# Fitting a minibinder to a universal stress protein

The binder covers a patch of the target where an exposed β-strand runs beside a helix. The strand offers backbone hydrogen bonds, the groove next to it is largely hydrophobic, and arginines stand along the rim. The target is a universal stress protein from Gammaproteobacteria, and the binder has 76 residues. All structures and binding outcomes here come from computation, and none has been measured.

Target sequence: MSESDDLPPLLLCLDLEAGSRELACEAARYAARCHMPVRVVHVLQSPLDRRDRAGRLERLQALCHKLLPEVPETHIHLEEGVPEECIVAVAEHYSTGPILLGRRRRQTVERIYVGSTTSAVISLAQRPVLVIPLPVDHP

Starting binder: SNNIKYWAEEFNEEKELEITIIKDGKRSVARITKDQLKAVLDNGDFKGVDIDVDIDDLKEAIESFKPFLRVLLEDD

Predicted complex (target, then binder):
């Protein structure tokens, strides 16, 4: 595959909470139809998450293996820190295309339905951001 | 510098795509139904689109999202 002719990768941002599988499926669909590579980022924000880095990485890799089989391990990024800063840093470092984020419908509708991470990414990013509304919990 | 940023939220509860444009600190929003989006992507036809933004800025924003917008129309 040609490096100079490839579209910039879609940057998929996963928090590994409810809705993450749906978002990964949407990213896979977009990437396939648009012929775009995908990079995935998950950010370990809390001290508890950081203490279970290996478990979090395992869950992230398992999800990507199942739902994003074309994404190589080198395109799966596990970062530690402030989510919006990490996401933008990964996007800049790898010169990604659009950043893909999910938004949950629950209780965030009351005027600030765009979570603080999404708002901060939009403010900091120098590239398009696509926000996907996700069902909260529909088995 | 040119402070143009785009972001889009795919079809909300009202089945409208919302594209937000920030240019030189000013925020503008366009709301586009599925039928309107088809017309824009197929024919470049912005008839009826509810916007308060410069149409050329909206065209540029739509072009930056174009691959994703076509996927949104294809459902599933």
């Amino acid at each position: 595959m040609s490096e100079s002719d490839d579209l910039p990768p879609l940057l998929l941002c996963l928090d590994l909470e409810a809705g993450s599988r749906e978002l990964a499926c949407e990213a896979a669909r977009y990437a396939a139809r648009c012929h775009m590579p995908v990079r995935v980022v998950h950010v370990l924000q809390s001290p508890l998450d950081r203490r279970d880095r290996a478990g979090r990485l395992e869950r992230l890799q398992a999800l990507c293996h199942k739902l994003l089989p074309e994404v190589p391990e080198t395109h799966i990024h596990l970062e530690e820190g402030v989510p919006e800063e990490c996401i933008v840093a990964v996007a800049e470092h790898y010169s990604t295309g659009p950043i893909l984020l999910g938004r949950r419908r629950r209780q965030t509708v009351e005027r600030i339905y765009v979570g603080s991470t999404t708002s901060a990414v939009i403010s900091l990013a120098q590239r398009p951001v696509l926000v996907i509304p996700l069902p909260v919990d529909h088995p | 510098s040119n402070n143009i940023k785009y972001w889009a939220e795919e079809f909300n509860e009202e089945k409208e795509l919302e594209i937000t444009i920030i240019k030189d600190g000013k925020r503008s929003v366009a709301r586009i139904t599925k039928d309107q989006l088809k017309a824009v992507l197929d024919n470049g036809d912005f008839k009826g689109v509810d916007i308060d933004v410069d149409i050329d800025d909206l065209k540029e924003a739509i072009e930056s999202f174009k691959p994703f917008l076509r996927v949104l129309l294809e459902d599933d």

At the start, binder Tyr6, Ala8 and Glu10 pair through their backbones with target Val129 and Val131, while Glu9 forms a salt bridge with target Arg103. The binder's second helix sets Phe65 against target Pro128 and Val129, and gathers Phe68, Val71 and Leu72 around target Tyr30. Every swap is in the binder, and each mutant is built on and compared with the running best, initially the starting design.

## The first strand and its surroundings

Lys5Arg + Glu74His leaves predicted binding about unchanged. Binder position 5 trades a hydrogen bond to the backbone of target Ser123 for contact with Ile122, and His74 makes a backbone hydrogen bond with target Arg33, which the glutamate only grazed. The binder also shifts, losing contacts with target Val129 and Val131, so gains and losses may cancel. The starting design stays.

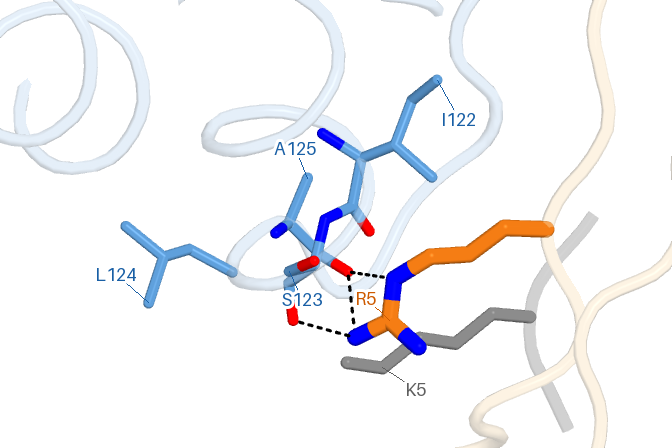
Lys5Arg beside target Ile122 to Ala125, with the old side chain in gray, the new one in orange and target residues in blue. Throughout, dashed lines are the polar contacts of just the one model drawn; a bond that most other predictions lack is treated as absent in the text.

With Lys5Arg + Ser64Ala + Leu72Ile, predicted affinity is higher. Arg5 rests against target Ser123, where the lysine made a hydrogen bond. In the binder's helix, position 64 still just brushes target Pro128 and position 72 still meets Tyr30. Alanine suits a helix better than serine, but no single swap can be credited. All three enter the running best.

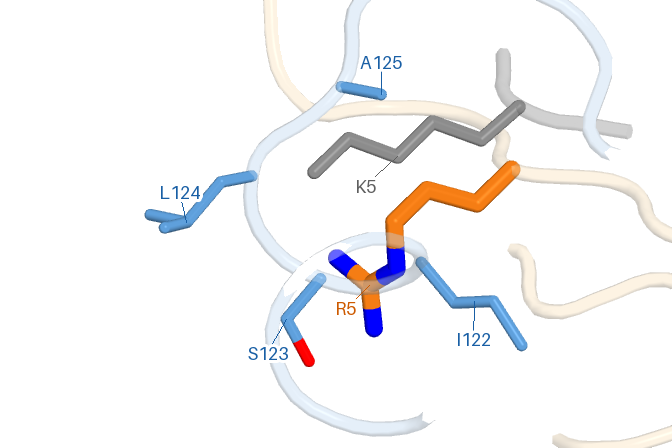
Lys5Arg near target Ile122, Ser123, Leu124 and Ala125.

Trp7Ala improves predicted binding and is kept. The tryptophan in the binder's first strand lay against target Ile122 and Val129, whereas alanine holds on to Ile122. Meanwhile, binder Arg5 gains a hydrogen bond to the backbone of target Ala125. Removing the bulky ring probably lets the strand settle more comfortably.

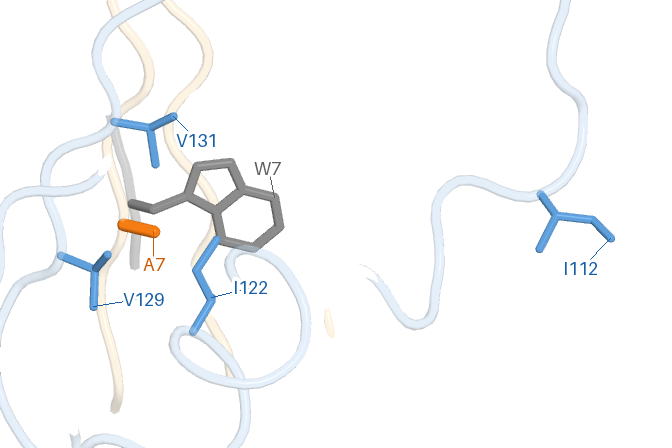
Trp7Ala among target Ile112, Ile122, Val129 and Val131.

Predicted binding is far weaker with Tyr6Leu, which is discarded. The tyrosine paired with target Val129 through its backbone, something leucine could also do, yet the mutant has no reliable placement on the target. The contacts do not explain this loss.

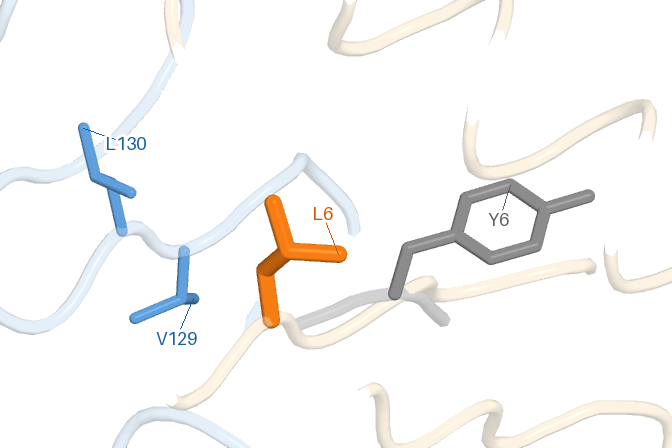
Tyr6Leu, laid onto the earlier design's pose, beside target Val129 and Leu130.

Ala7Val + Glu74Gln is inferior by the score and is dropped. Valine meets target Ile122 just as alanine did. In the binder's helix, Glu74 has by now formed salt bridges with target Arg29 and Arg33, and neutral glutamine retains only a hydrogen bond to Arg33. The lost charge is a plausible cause, though valine's extra bulk may also count.

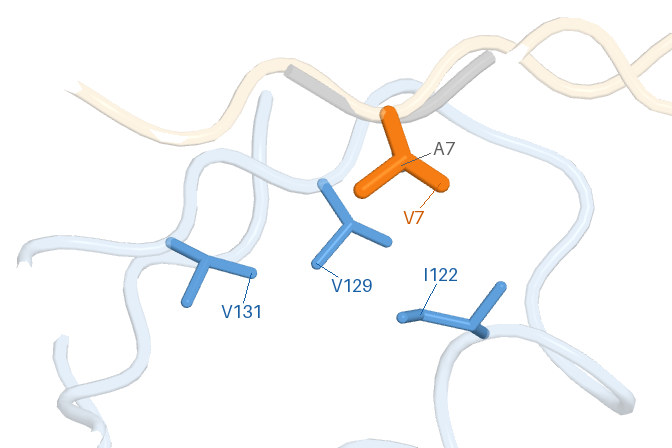
Ala7Val next to target Ile122, Val129 and Val131.

Tyr6Leu + Glu16Ile raises predicted affinity and becomes the running best. Leu6 preserves the backbone bond to target Val129, and binder loop position 16 has no lasting target contact with either side chain. Since Tyr6Leu alone fared badly, Ile16 makes the difference in this setting, perhaps through the binder's own fold. A swap's effect can depend on its company.

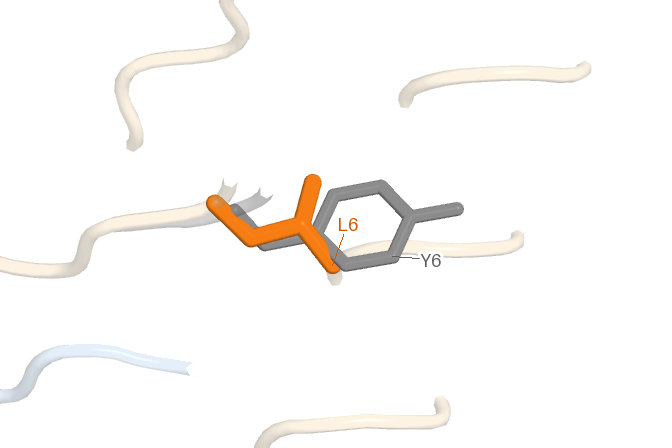
Tyr6Leu, with no target residue near enough to be drawn.

Leu6Ala + Phe11Leu is expected to hurt badly and is rejected. Binder Leu6 paired with target Val129, and Phe11, in the following loop, lightly touched target Pro133. The mutant cannot be placed with confidence. Both swaps shrink hydrophobic side chains, which might undermine the strand's support within the binder.

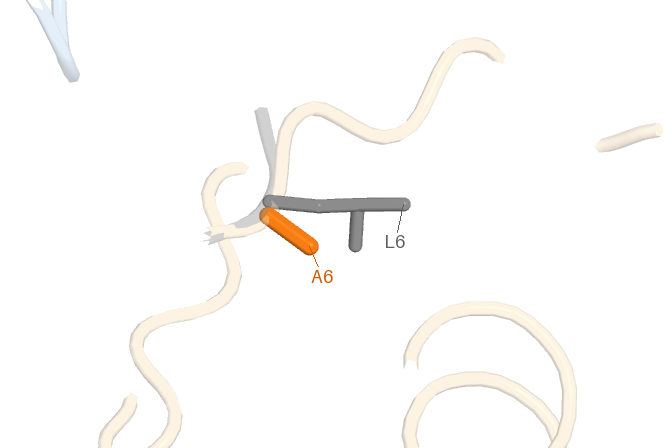
Leu6Ala, with no target residue within drawing range.

## The hydrophobic groove and nearby loops

For Ile22Val + Phe65Leu, predicted affinity is much lower, so neither swap stays. Binder Phe65 spanned target Pro128 and Val129, but leucine reaches only Pro128, and nearby Phe68 loses target Leu10. Position 22, in the binder's second strand, gives up a faint contact with target Ser123. The smaller side chain at 65 may leave the groove underfilled.

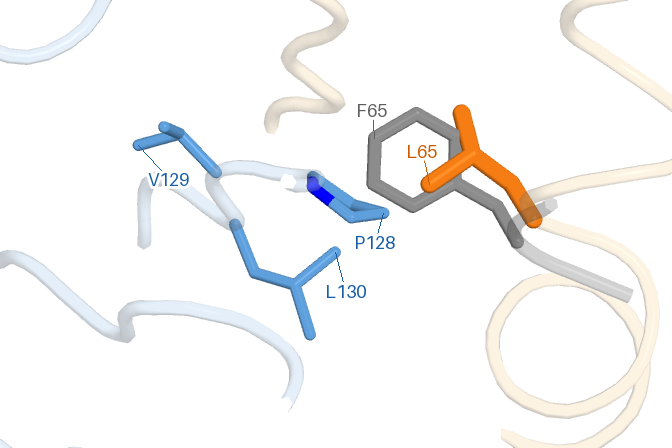
Phe65Leu against target Pro128, Val129 and Leu130.

Asn12Asp + Glu60Lys + Phe68Leu sharply reduces predicted binding and is set aside. Binder Phe68 filled a pocket lined by target Leu10, Tyr30, Cys34, Met36, Pro98 and Leu130, while positions 12 and 60 had no persistent target contact. With no dependable pose for the mutant, the smaller side chain and the altered charges cannot be told apart as causes.

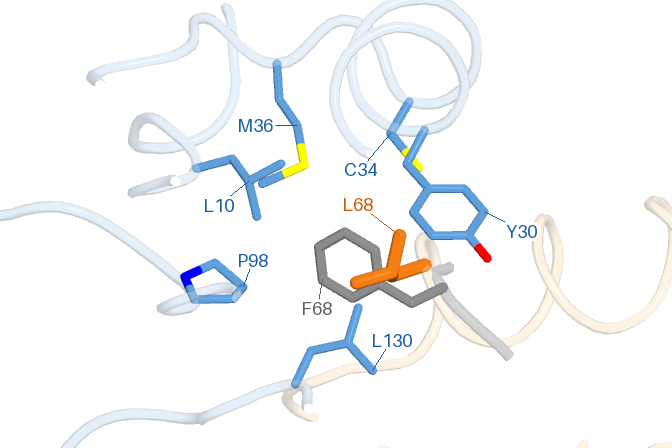
Phe68Leu at the pocket of target Leu10, Tyr30, Cys34, Met36, Pro98 and Leu130.

Predicted binding is weaker for Arg5Lys + Lys47Ser + Ile72Leu, and the running best stands. Lys5 keeps the hydrogen bond to the backbone of target Ala125 but loses the one to Ser123, perhaps because lysine cannot bridge acceptors as arginine's broad tip does. Binder loop position 47 stays clear of the target. Leu72 still meets target Tyr30, although binder Glu10 loses its hold on that ring.

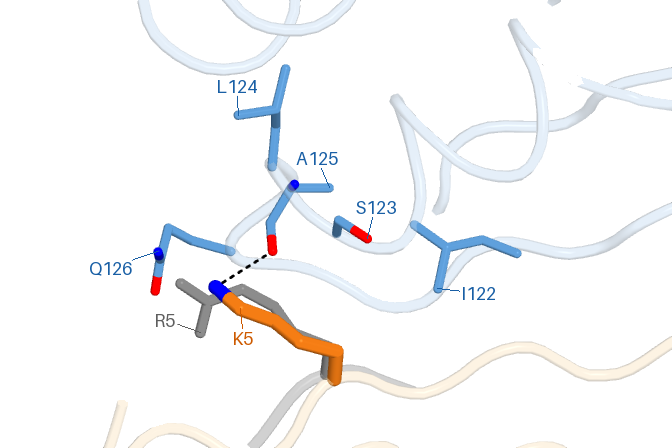
Arg5Lys alongside target Ile122 to Gln126.

Glu10Pro + Phe68Leu is superior by the score, and both swaps are carried forward. Binder Glu10, just past the first strand, had a salt bridge with target Arg29 and hydrogen bonds with Tyr30 and Val131, but sat near the like charge of Glu26. Proline gives these up and nestles against target Leu130 and Ile132. Leu68 keeps Tyr30 and Pro98 from the phenylalanine's wider pocket.

The interface thus sheds contacts while predicted affinity rises. Relief of charge repulsion and a stiffer loop could explain this, though neither swap is tested alone. Leucine at 68 is evidently acceptable alongside Pro10.

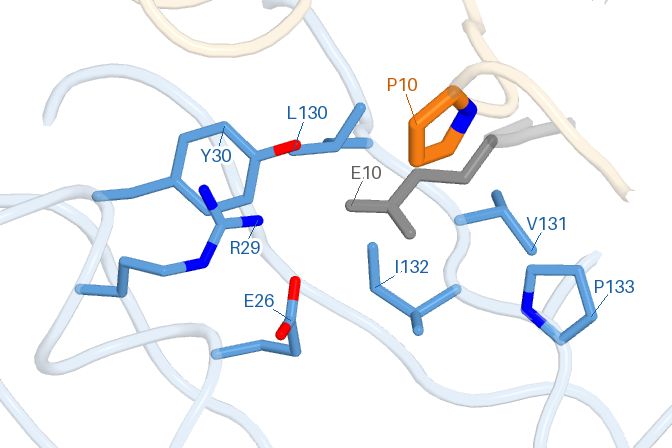
Glu10Pro amid target Glu26, Arg29, Tyr30 and Leu130 to Pro133.

## The polar edges

Arg5Tyr + Asp75Thr makes predicted binding far weaker and is not kept. Tyr5 lies against target Ile122 and Val131, without arginine's hydrogen bonds to the Ser123 and Ala125 backbone. In the binder's tail, Asp75 formed salt bridges with target Arg29 and Arg33, whereas threonine only hydrogen-bonds to Arg29. The pose shifts, and binder Glu9 parts from target Arg103. Polar anchors at both edges probably help keep the binder aligned.

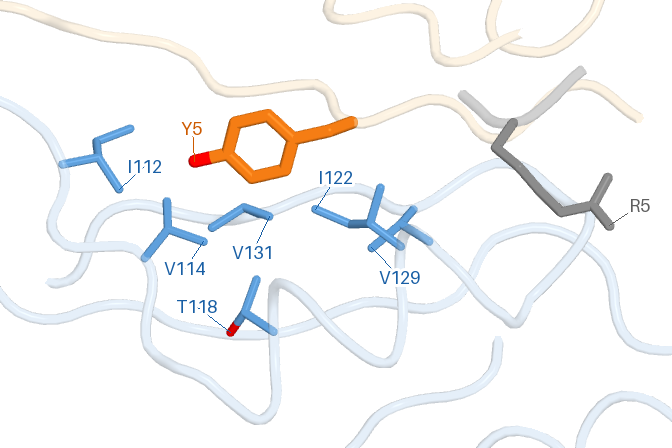
Arg5Tyr, with the old binder laid onto the new pose, near target Thr118, Ile122, Val129 and Val131.

Asn2Lys + Asp24Asn has little effect on predicted affinity, leaving the running best as it is. Binder position 2 skims target Gln126 either way, and loop position 24 remains off the interface. Binder Glu9 picks up contact with target Pro133, to no evident benefit. These peripheral sites seem tolerant.

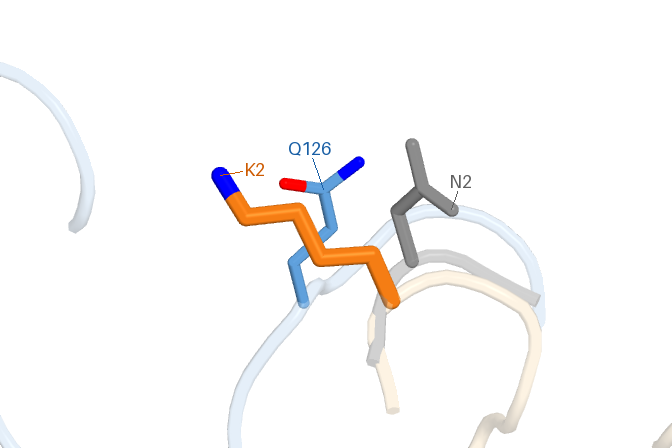
Asn2Lys near target Gln126.

With Arg5Lys + Phe65Leu, predicted binding is greatly reduced, and the mutant is dropped. Lys5 again loses the hydrogen bond to target Ser123, along with contact to Ile122. Leu65 touches target Pro98 and Pro128 but lets go of Val129. New contacts from binder Leu6 to target Pro128 and from Ile72 to Leu130 apparently do not compensate. Both swaps have appeared in other losing mutants, so either may be responsible.

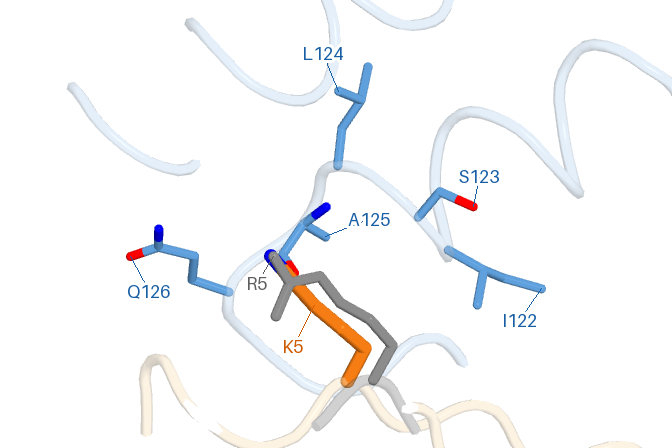
Arg5Lys beside target Ile122, Ser123, Leu124, Ala125 and Gln126.

## The binder's second helix and tail

Ala64Lys + Val71Ser lowers predicted affinity steeply and is rejected. Binder Ala64 sat at the edge of target Pro128, and Val71 leaned on target Tyr30 and Arg33. No trustworthy pose emerges. Serine would offer that surface less hydrophobic cover, and a long, charged lysine may fit poorly near target Arg127.

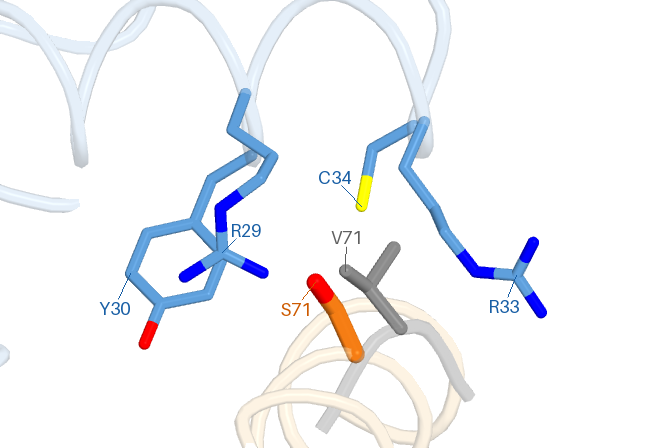
Val71Ser facing target Arg29, Tyr30, Arg33 and Cys34.

Pro67Glu + Asp75Glu is far inferior by the score and is also dropped. Binder position 67 only grazes target Cys34 in either form. Glu75 keeps the salt bridge with target Arg29 and adds a hydrogen bond to Tyr30, but it loses Arg33 and approaches Glu26. The longer side chain may put the same charge in a worse place, although removing the proline could also alter the helix.

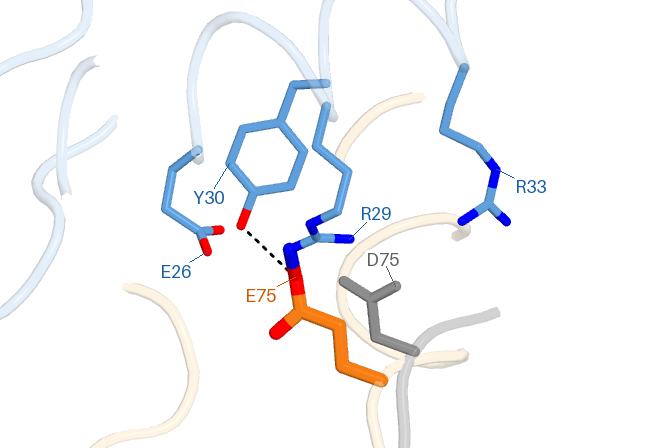
Asp75Glu among target Glu26, Arg29, Tyr30 and Arg33.

Predicted binding is much weaker with Leu6Phe + Val71Asp, and neither swap is retained. Binder Leu6 paired with target Val129 and Val71 covered target Tyr30 and Arg33, but the mutant has no credible placement. Despite the nearby arginines, aspartate at 71 would probably be costly to bury against an aromatic ring. The effect of Phe6 cannot be separated out.

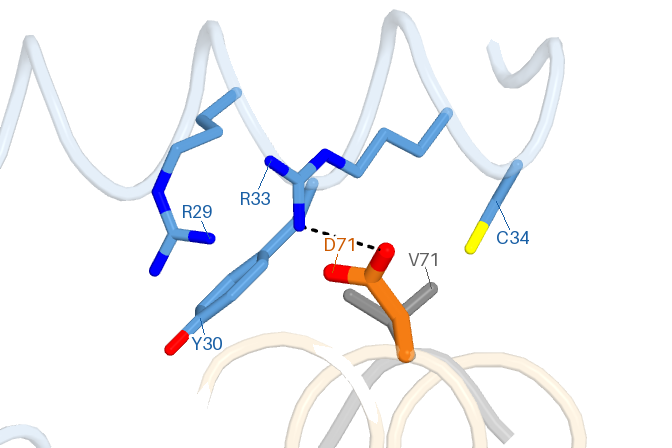
Val71Asp opposite target Arg29, Tyr30, Arg33 and Cys34.

Phe65Lys + Pro67Tyr + Leu68Tyr is expected to hurt severely, so the running best stays. Binder Phe65 covered target Pro128 and Val129, Pro67 brushed Cys34, and Leu68 met Tyr30 and Pro98. The mutant's position on the target is uncertain. A charge in the hydrophobic groove and added bulk beside it are plausible causes.

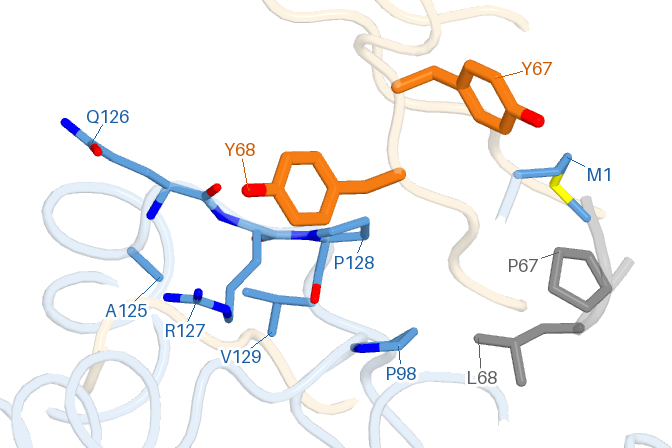
Leu68Tyr and Pro67Tyr, laid onto the earlier design's pose, with target Pro98 and Ala125 to Val129.

## What the target wants from a binder

The best design overall is the Glu10Pro + Phe68Leu mutant, which also carries Lys5Arg, Tyr6Leu, Trp7Ala, Glu16Ile, Ser64Ala and Leu72Ile. Its predicted binding is far stronger than that of the starting design, and its interface is modelled with confidence.

Final binder: SNNIRLAAEPFNEEKILEITIIKDGKRSVARITKDQLKAVLDNGDFKGVDIDVDIDDLKEAIEAFKPLLRVILEDD

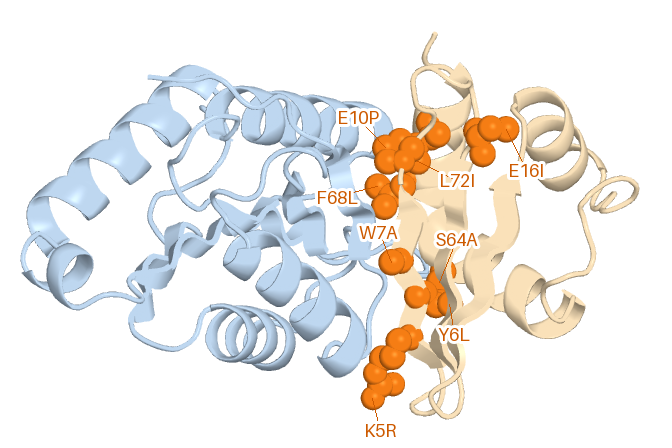
The final complex, with the target in pale blue, the binder in pale orange and side chains that differ from the start as orange spheres.

The predictions favor a binder strand that pairs with target Val129 and Val131 through the backbone of positions 6 and 8. They prefer small alanine to tryptophan at 7, facing target Ile122, and support proline at 10, against target Leu130 and Ile132. Leucine at 6 does well only when accompanied by Ile16.

On the binder's helix, they favor hydrophobic side chains: phenylalanine at 65 over target Pro128 and Val129, with leucine at 68, valine at 71 and isoleucine at 72 around target Tyr30. At the edges, the favored design uses Arg5 to bond to the backbone of target Ser123 and Ala125, Glu9 to meet target Arg103, and Asp75 to bridge target Arg29 and Arg33.

The predictions argue against polar or charged side chains at binder positions 65 and 71, shrinking Phe65, replacing Arg5, and bringing an acid close to target Glu26. Most of this evidence comes from combined swaps, so it supports the arrangement as a whole more firmly than any one residue.